# Binder variants against Sphingomonas cellulose synthase

The target is cellulose synthase from Sphingomonas.

Target sequence: MNAMSEWSTDNATETTAASLLLGSIVAEVGGGATTAQRRAFFRAVGARIAGAHPVGDAQDIAALATSINRLWREHDCGEVRFELAEDGLLITHTGFARRLAPILGGATEKTLRPLLEGAYDAWLHTLGSGADLTTRTLWWSDTEARLKHGR

Starting binder: GEDLAEIFKKLLEKLGLEDLIEYIRRKGDDELADKVREAYRSGDEEALVKVFLYIFRNYADYPHPNNSEAFFEFLRLLEERRKSR

All structures and binding changes here are computed predictions, not measurements.

## 1. F71Q

Let's talk about F71Q in the binder: it is predicted to hurt binding badly. F71, on helix 5, rests against the target's G128 and S129, and with glutamine the model finds no reliable placement for the binder. These small loop residues probably leave backbone exposed, suiting a flat ring better than a flexible amide. The starting binder remains the working design.

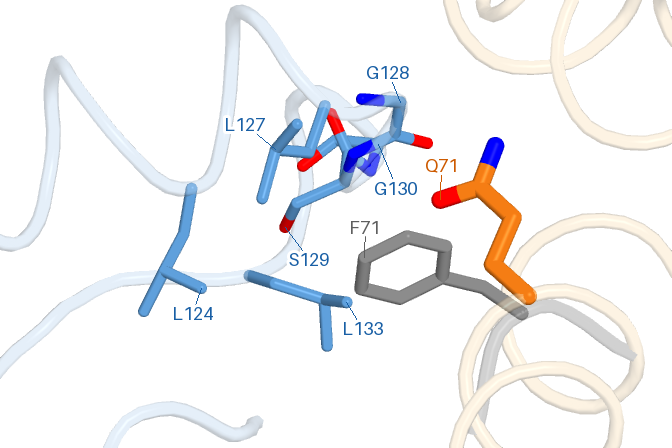
F71Q laid onto the working design's pose near target G128 and S129, with the old side chain gray, the new one orange and target residues blue. In every panel, a dashed line is a polar contact in that particular model; the text follows the consensus of the predictions, so the two can differ.

## 2. E31K/L78A

Benchmarked against the working design, E31K/L78A ranks about equally for predicted binding. Position 31, on helix 3, has no consistent target contact with either charge. On helix 5, L78 leans on target D60, while alanine only grazes target Q59, so leucine's bulk seems dispensable. Neither change is kept.

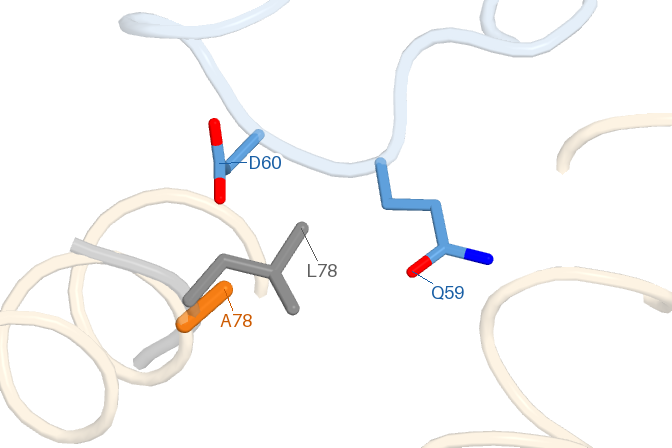
L78A beside target Q59 and D60.

## 3. L53N/P65I/L75F

With L53N/P65I/L75F, the binder is expected to bind less avidly. Originally, L53 on helix 4 meets target Q59, loop residue P65 brushes target R151, and L75 on helix 5 sits against target I61 and L84. Phenylalanine might crowd that hydrophobic patch, but the new pose is uncertain and no change is isolated. All three are dropped.

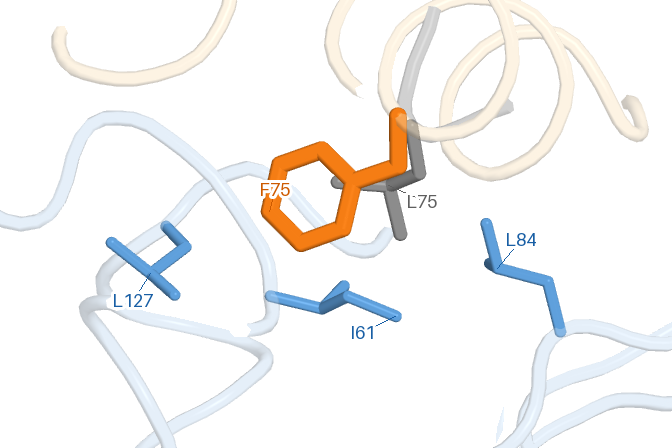
L75F with target I61, L84 and L127.

## 4. P65F/F72S/L78Y

Due to P65F/F72S/L78Y, the modelled interaction is severely undermined. F72, on helix 5, covers target G88, L133 and H149, which a small polar serine could hardly do. That is a plausible cause, though without a trustworthy pose the new rings at 65 and 78 remain suspects too. The working design stands.

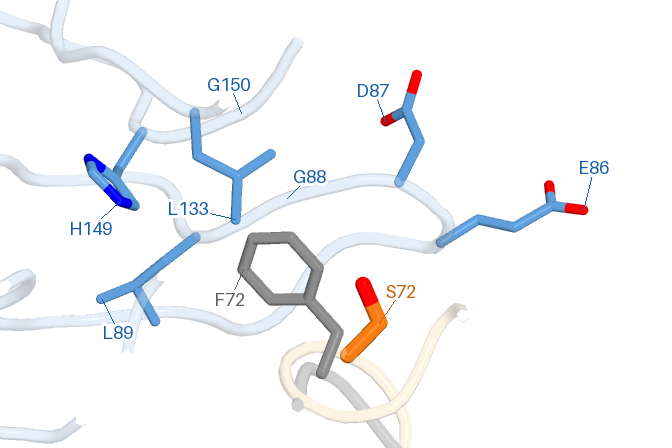
F72S laid onto the working design's pose, near target G88, L133 and H149.

## 5. R57T/F71H

Consider R57T/F71H, which greatly weakens predicted binding. From helix 4, R57 hydrogen-bonds to the backbone of target G56 and A58 and lies against target L127. Threonine is probably too short to do this, while histidine makes the ring at 71 more polar. No convincing complex emerges, and the pair is discarded.

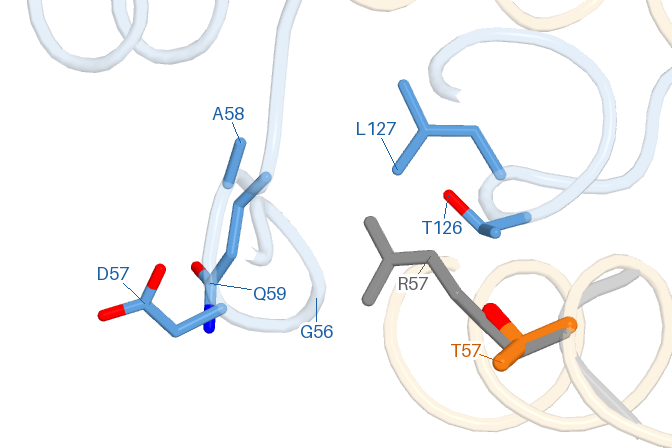
R57T laid onto the working design's pose, near target G56, A58 and L127.

## 6. F71N/R76L/L78Q

Compared with the working design, F71N/R76L/L78Q ranks far lower for predicted binding. R76, on helix 5, touches target L84 and hydrogen-bonds to the backbone of target E86. A leucine side chain cannot make that bond, and asparagine removes the ring at 71. Either loss could matter, but the new contacts are unresolved. Nothing carries forward.

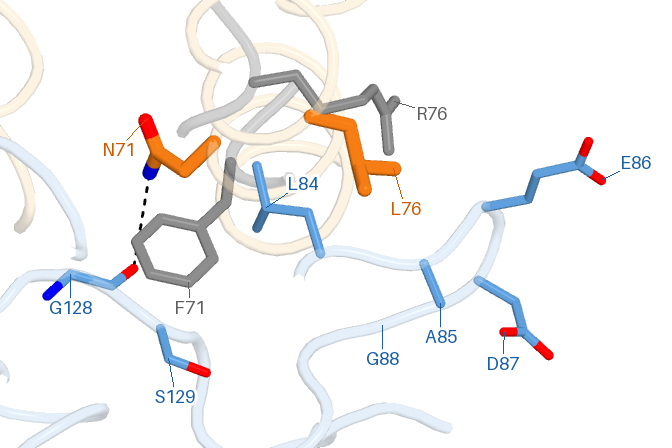
R76L and F71N with target L84, E86, G128 and S129.

## 7. F56L/R76K

With F56L/R76K, the model expects a weaker grip. F56, on helix 4, contacts target G128, and leucine offers less flat surface. Lysine keeps the charge at 76 but lacks arginine's branched hydrogen-bonding group, which may suit the target backbone at E86. The pose is too uncertain to check either idea, and both changes are left behind.

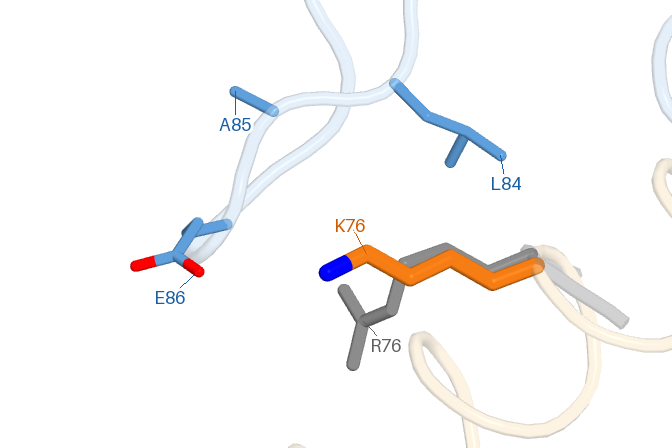
R76K beside target L84, A85 and E86.

## 8. L53N/F72A

L53N/F72A strongly undermines the computed interaction. Alanine strips away the ring facing target G88, L133 and H149, and asparagine replaces the leucine against target Q59. Lost nonpolar packing is a reasonable guess, although the variant has no dependable pose. It is not adopted.

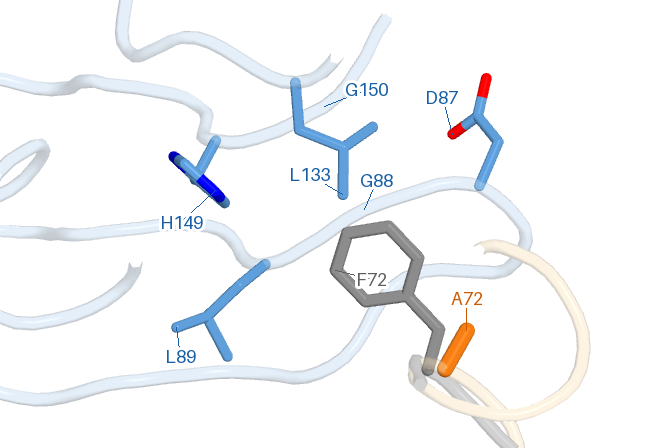
F72A laid onto the working design's pose, near target G88, L133 and H149.

## 9. L53K/F71M/F72L

Let's look at L53K/F71M/F72L: predicted binding suffers heavily. Positions 71 and 72 stay hydrophobic but lose the rings that meet target G128 and L133, respectively, while 53 gains a charge. The model cannot settle on a placement, and the effects cannot be separated. The working design is unchanged.

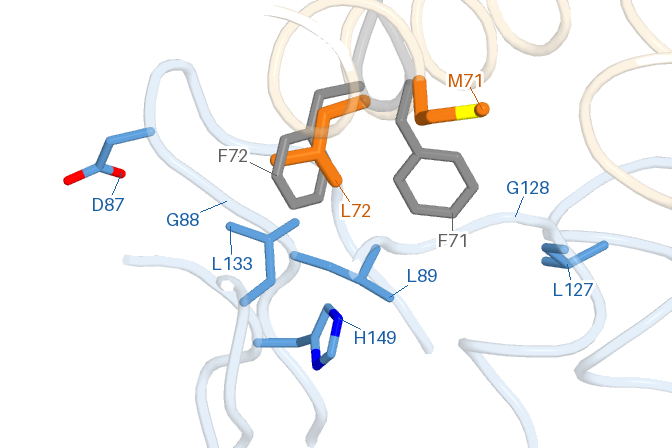
F72L and F71M with target G88, L127, G128 and L133.

## 10. L53M/F56A/L75F

Set against the working design, L53M/F56A/L75F ranks much lower for computed binding. Alanine removes a ring from beside target G128, while phenylalanine adds bulk where leucine meets target I61 and L84. A gap in one place and crowding in another could explain this, but the binding geometry is unreliable. None of the changes stays.

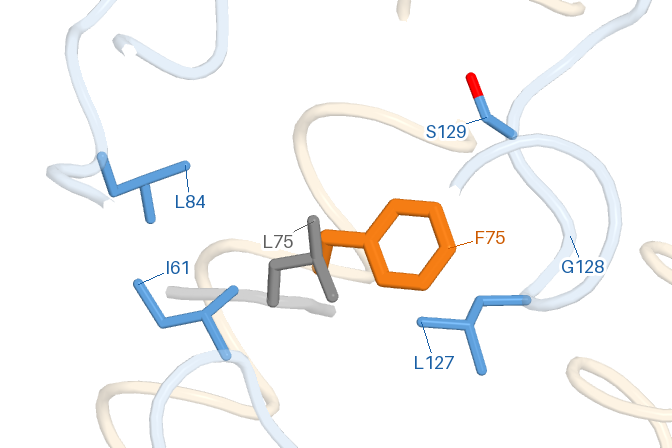
L75F among target I61, L84, L127 and G128.

## 11. F71T/F72W

With F71T/F72W, the binder is predicted to hold the target less tightly. The side chain over target G128 and S129 shrinks, and the one against target L133 grows. No clear pose results, and a larger ring at 72 apparently does not make up for losing its neighbour. The pair is set aside.

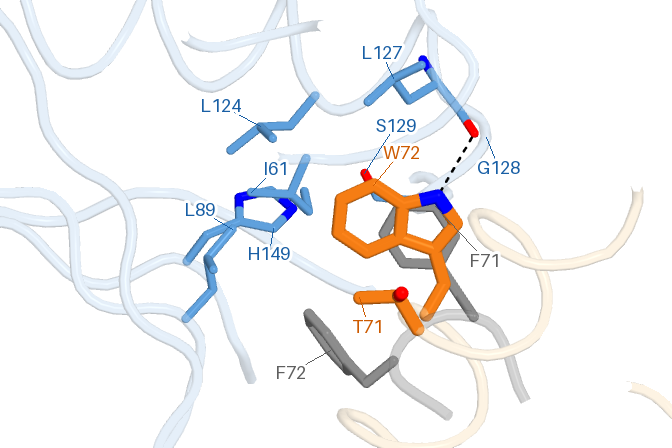
F72W and F71T near target L89, G128, S129 and H149.

## 12. F71Y

Due to F71Y, the predicted interaction is weakened. Tyrosine keeps the ring that meets target G128 and S129, which may be why it costs less than glutamine. Its hydroxyl may lack room or a partner, though the uncertain pose cannot confirm that. F71 stays.

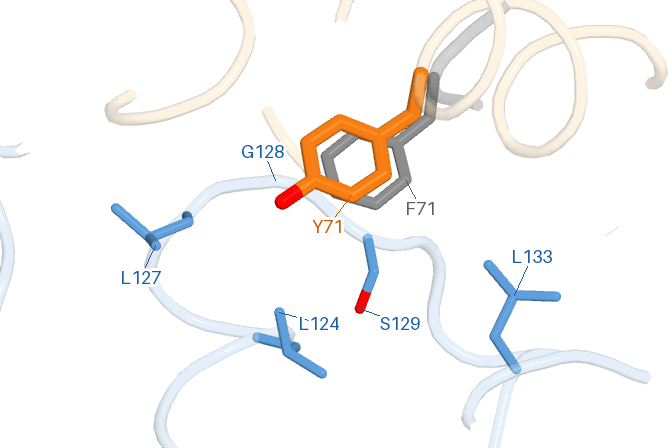
F71Y with target L124, L127, G128 and S129.

## 13. R76K/E79Y

Take R76K/E79Y, which hurts modelled binding. E79, on helix 5, only skims target I61, A62 and L84, and where tyrosine would sit is unclear. Both variants containing R76K lose ground, hinting that charge alone cannot replace arginine's bond to target E86, but neither isolates it. The working design holds.

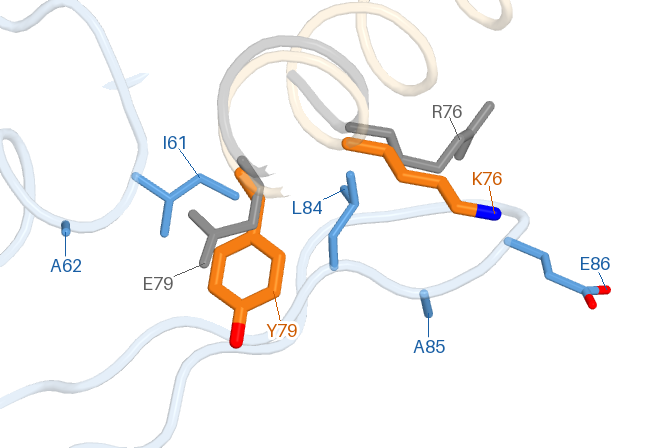
E79Y and R76K with target I61, A62, L84 and E86.

## 14. N67Y

Benchmarked against the working design, N67Y ranks far higher for predicted binding. N67, on helix 5, makes no lasting target contact. Tyrosine hydrogen-bonds to the backbone of target G128 and lies against target G130. Glycines leave the main chain accessible, which probably suits a long, flat side chain with a hydroxyl. This variant becomes the working design.

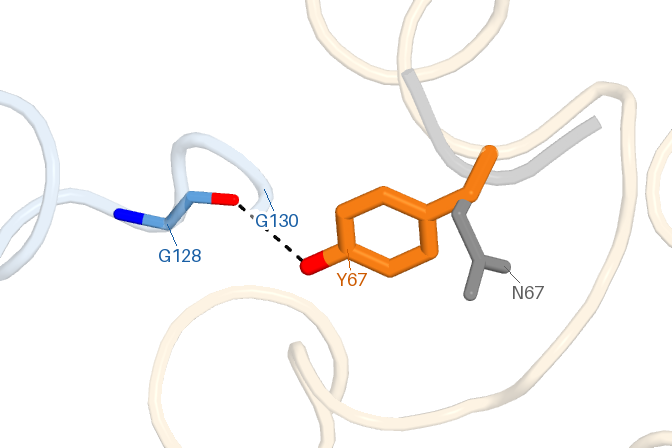
N67Y beside target G128 and G130.

## 15. Y54E/F72L

With Y54E/F72L, the binder is expected to bind more avidly. Position 54, on helix 4, has no regular target contact before or after. Leucine at 72 keeps phenylalanine's contacts with target G88 and L133, so a ring appears unnecessary there. The contacts do not explain the gain. Both changes join the working design.

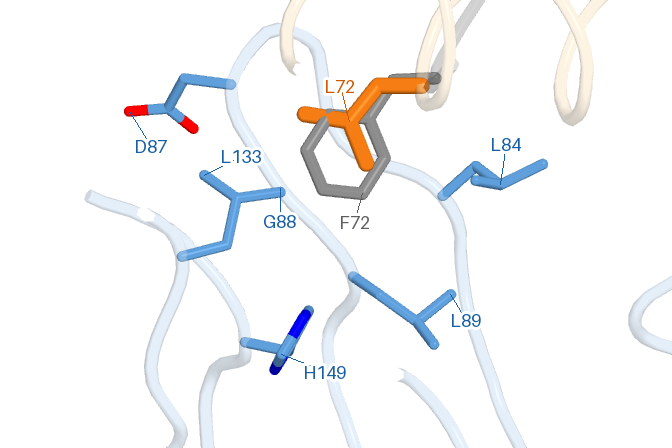
F72L with target G88, L133 and H149.

## 16. R41K/Y67M/E69D

R41K/Y67M/E69D undermines the computed interaction. Methionine loses Y67's contacts with target G128 and G130, and binder L75 loses target L84. Those losses seem to outweigh two gains: D69 forms a salt bridge with target R151, which E69 only brushes, and binder R57 adds packing against target G56. Position 41, on helix 3, stays out of the interface. The changes are dropped.

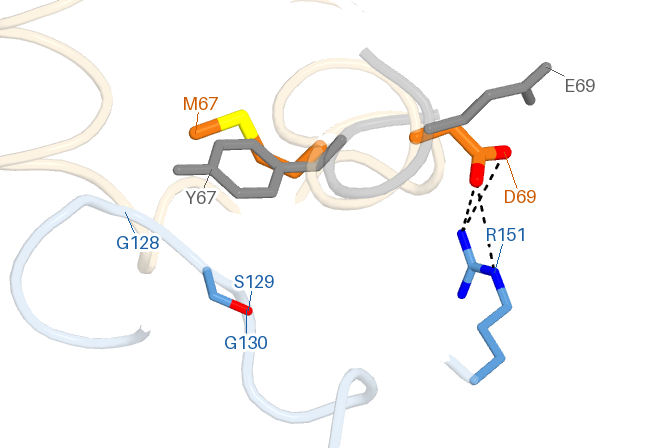
Y67M and E69D with target G128, G130 and R151.

## 17. I7K/V49H/L78A

Let's talk about I7K/V49H/L78A: it helps predicted binding. V49, on helix 4, has no stable target contact, whereas histidine rests on target Q59 and hydrogen-bonds to its backbone. A78 still touches target D60, now joined by binder R82, while position 7 on helix 1 stays uninvolved. H49 is a plausible contributor, though it is not tested alone. All three changes carry forward.

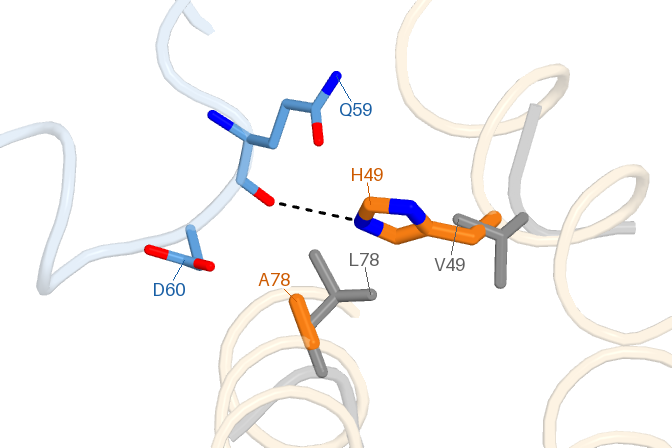
L78A and V49H beside target Q59 and D60.

## 18. F71L

Compared with the working design, F71L ranks far lower for predicted binding. F71 here spans target L127, G128 and S129, and leucine keeps only S129. Binder E79 also loses target L84, while L72 picks up target D87. Hydrophobicity alone seems insufficient at 71, where the broad ring probably matters. F71 is retained.

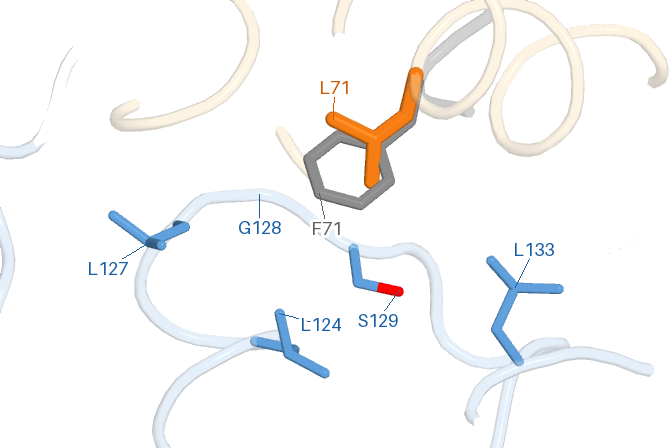
F71L with target L127, G128 and S129.

## What this target wants from a binder

The best design overall carries I7K/V49H/Y54E/N67Y/F72L/L78A. Its predicted binding is far better than the starting binder's, and its interface is modelled with confidence.

Final sequence: GEDLAEKFKKLLEKLGLEDLIEYIRRKGDDELADKVREAYRSGDEEALHKVFLEIFRNYADYPHPNYSEAFLEFLRLAEERRKSR

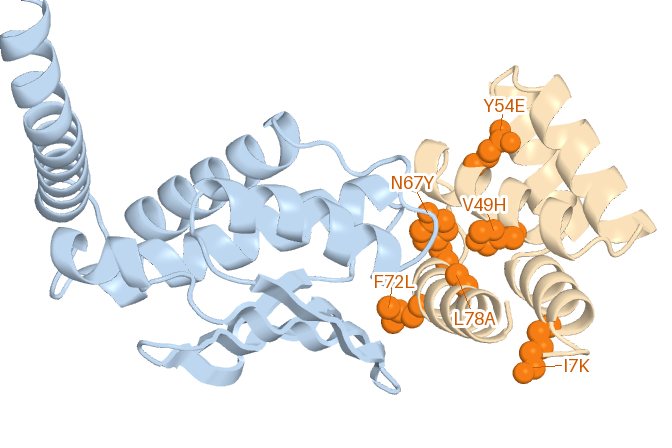
The whole final complex, with the target pale blue, the binder pale orange and side chains that differ from the start as orange spheres.

The predictions most clearly favor two aromatic residues on binder helix 5 against the target's G128 to G130 loop: phenylalanine at 71 for broad packing, and tyrosine at 67 for packing plus a backbone hydrogen bond. Single changes support both.

Evidence elsewhere comes from combined changes and is less firm. It favors a sizeable hydrophobic residue such as leucine at 72 against target G88 and L133, leucine at 75 against target I61 and L84, and leucine at 53 against target Q59. Target backbone is a recurring partner, with binder H49 bonding to Q59, R57 to G56, and R76 to A85 and E86. Alanine is enough at 78. Binder S68 bonds to target D132, and R82 meets target D60 and A62, but neither is varied.

The predictions argue against replacing F71, even with tyrosine or leucine. More tentatively, they disfavor giving up Y67, shrinking 72 to serine or alanine, enlarging 75 to phenylalanine, trimming F56, or trading away the arginines at 57 and 76.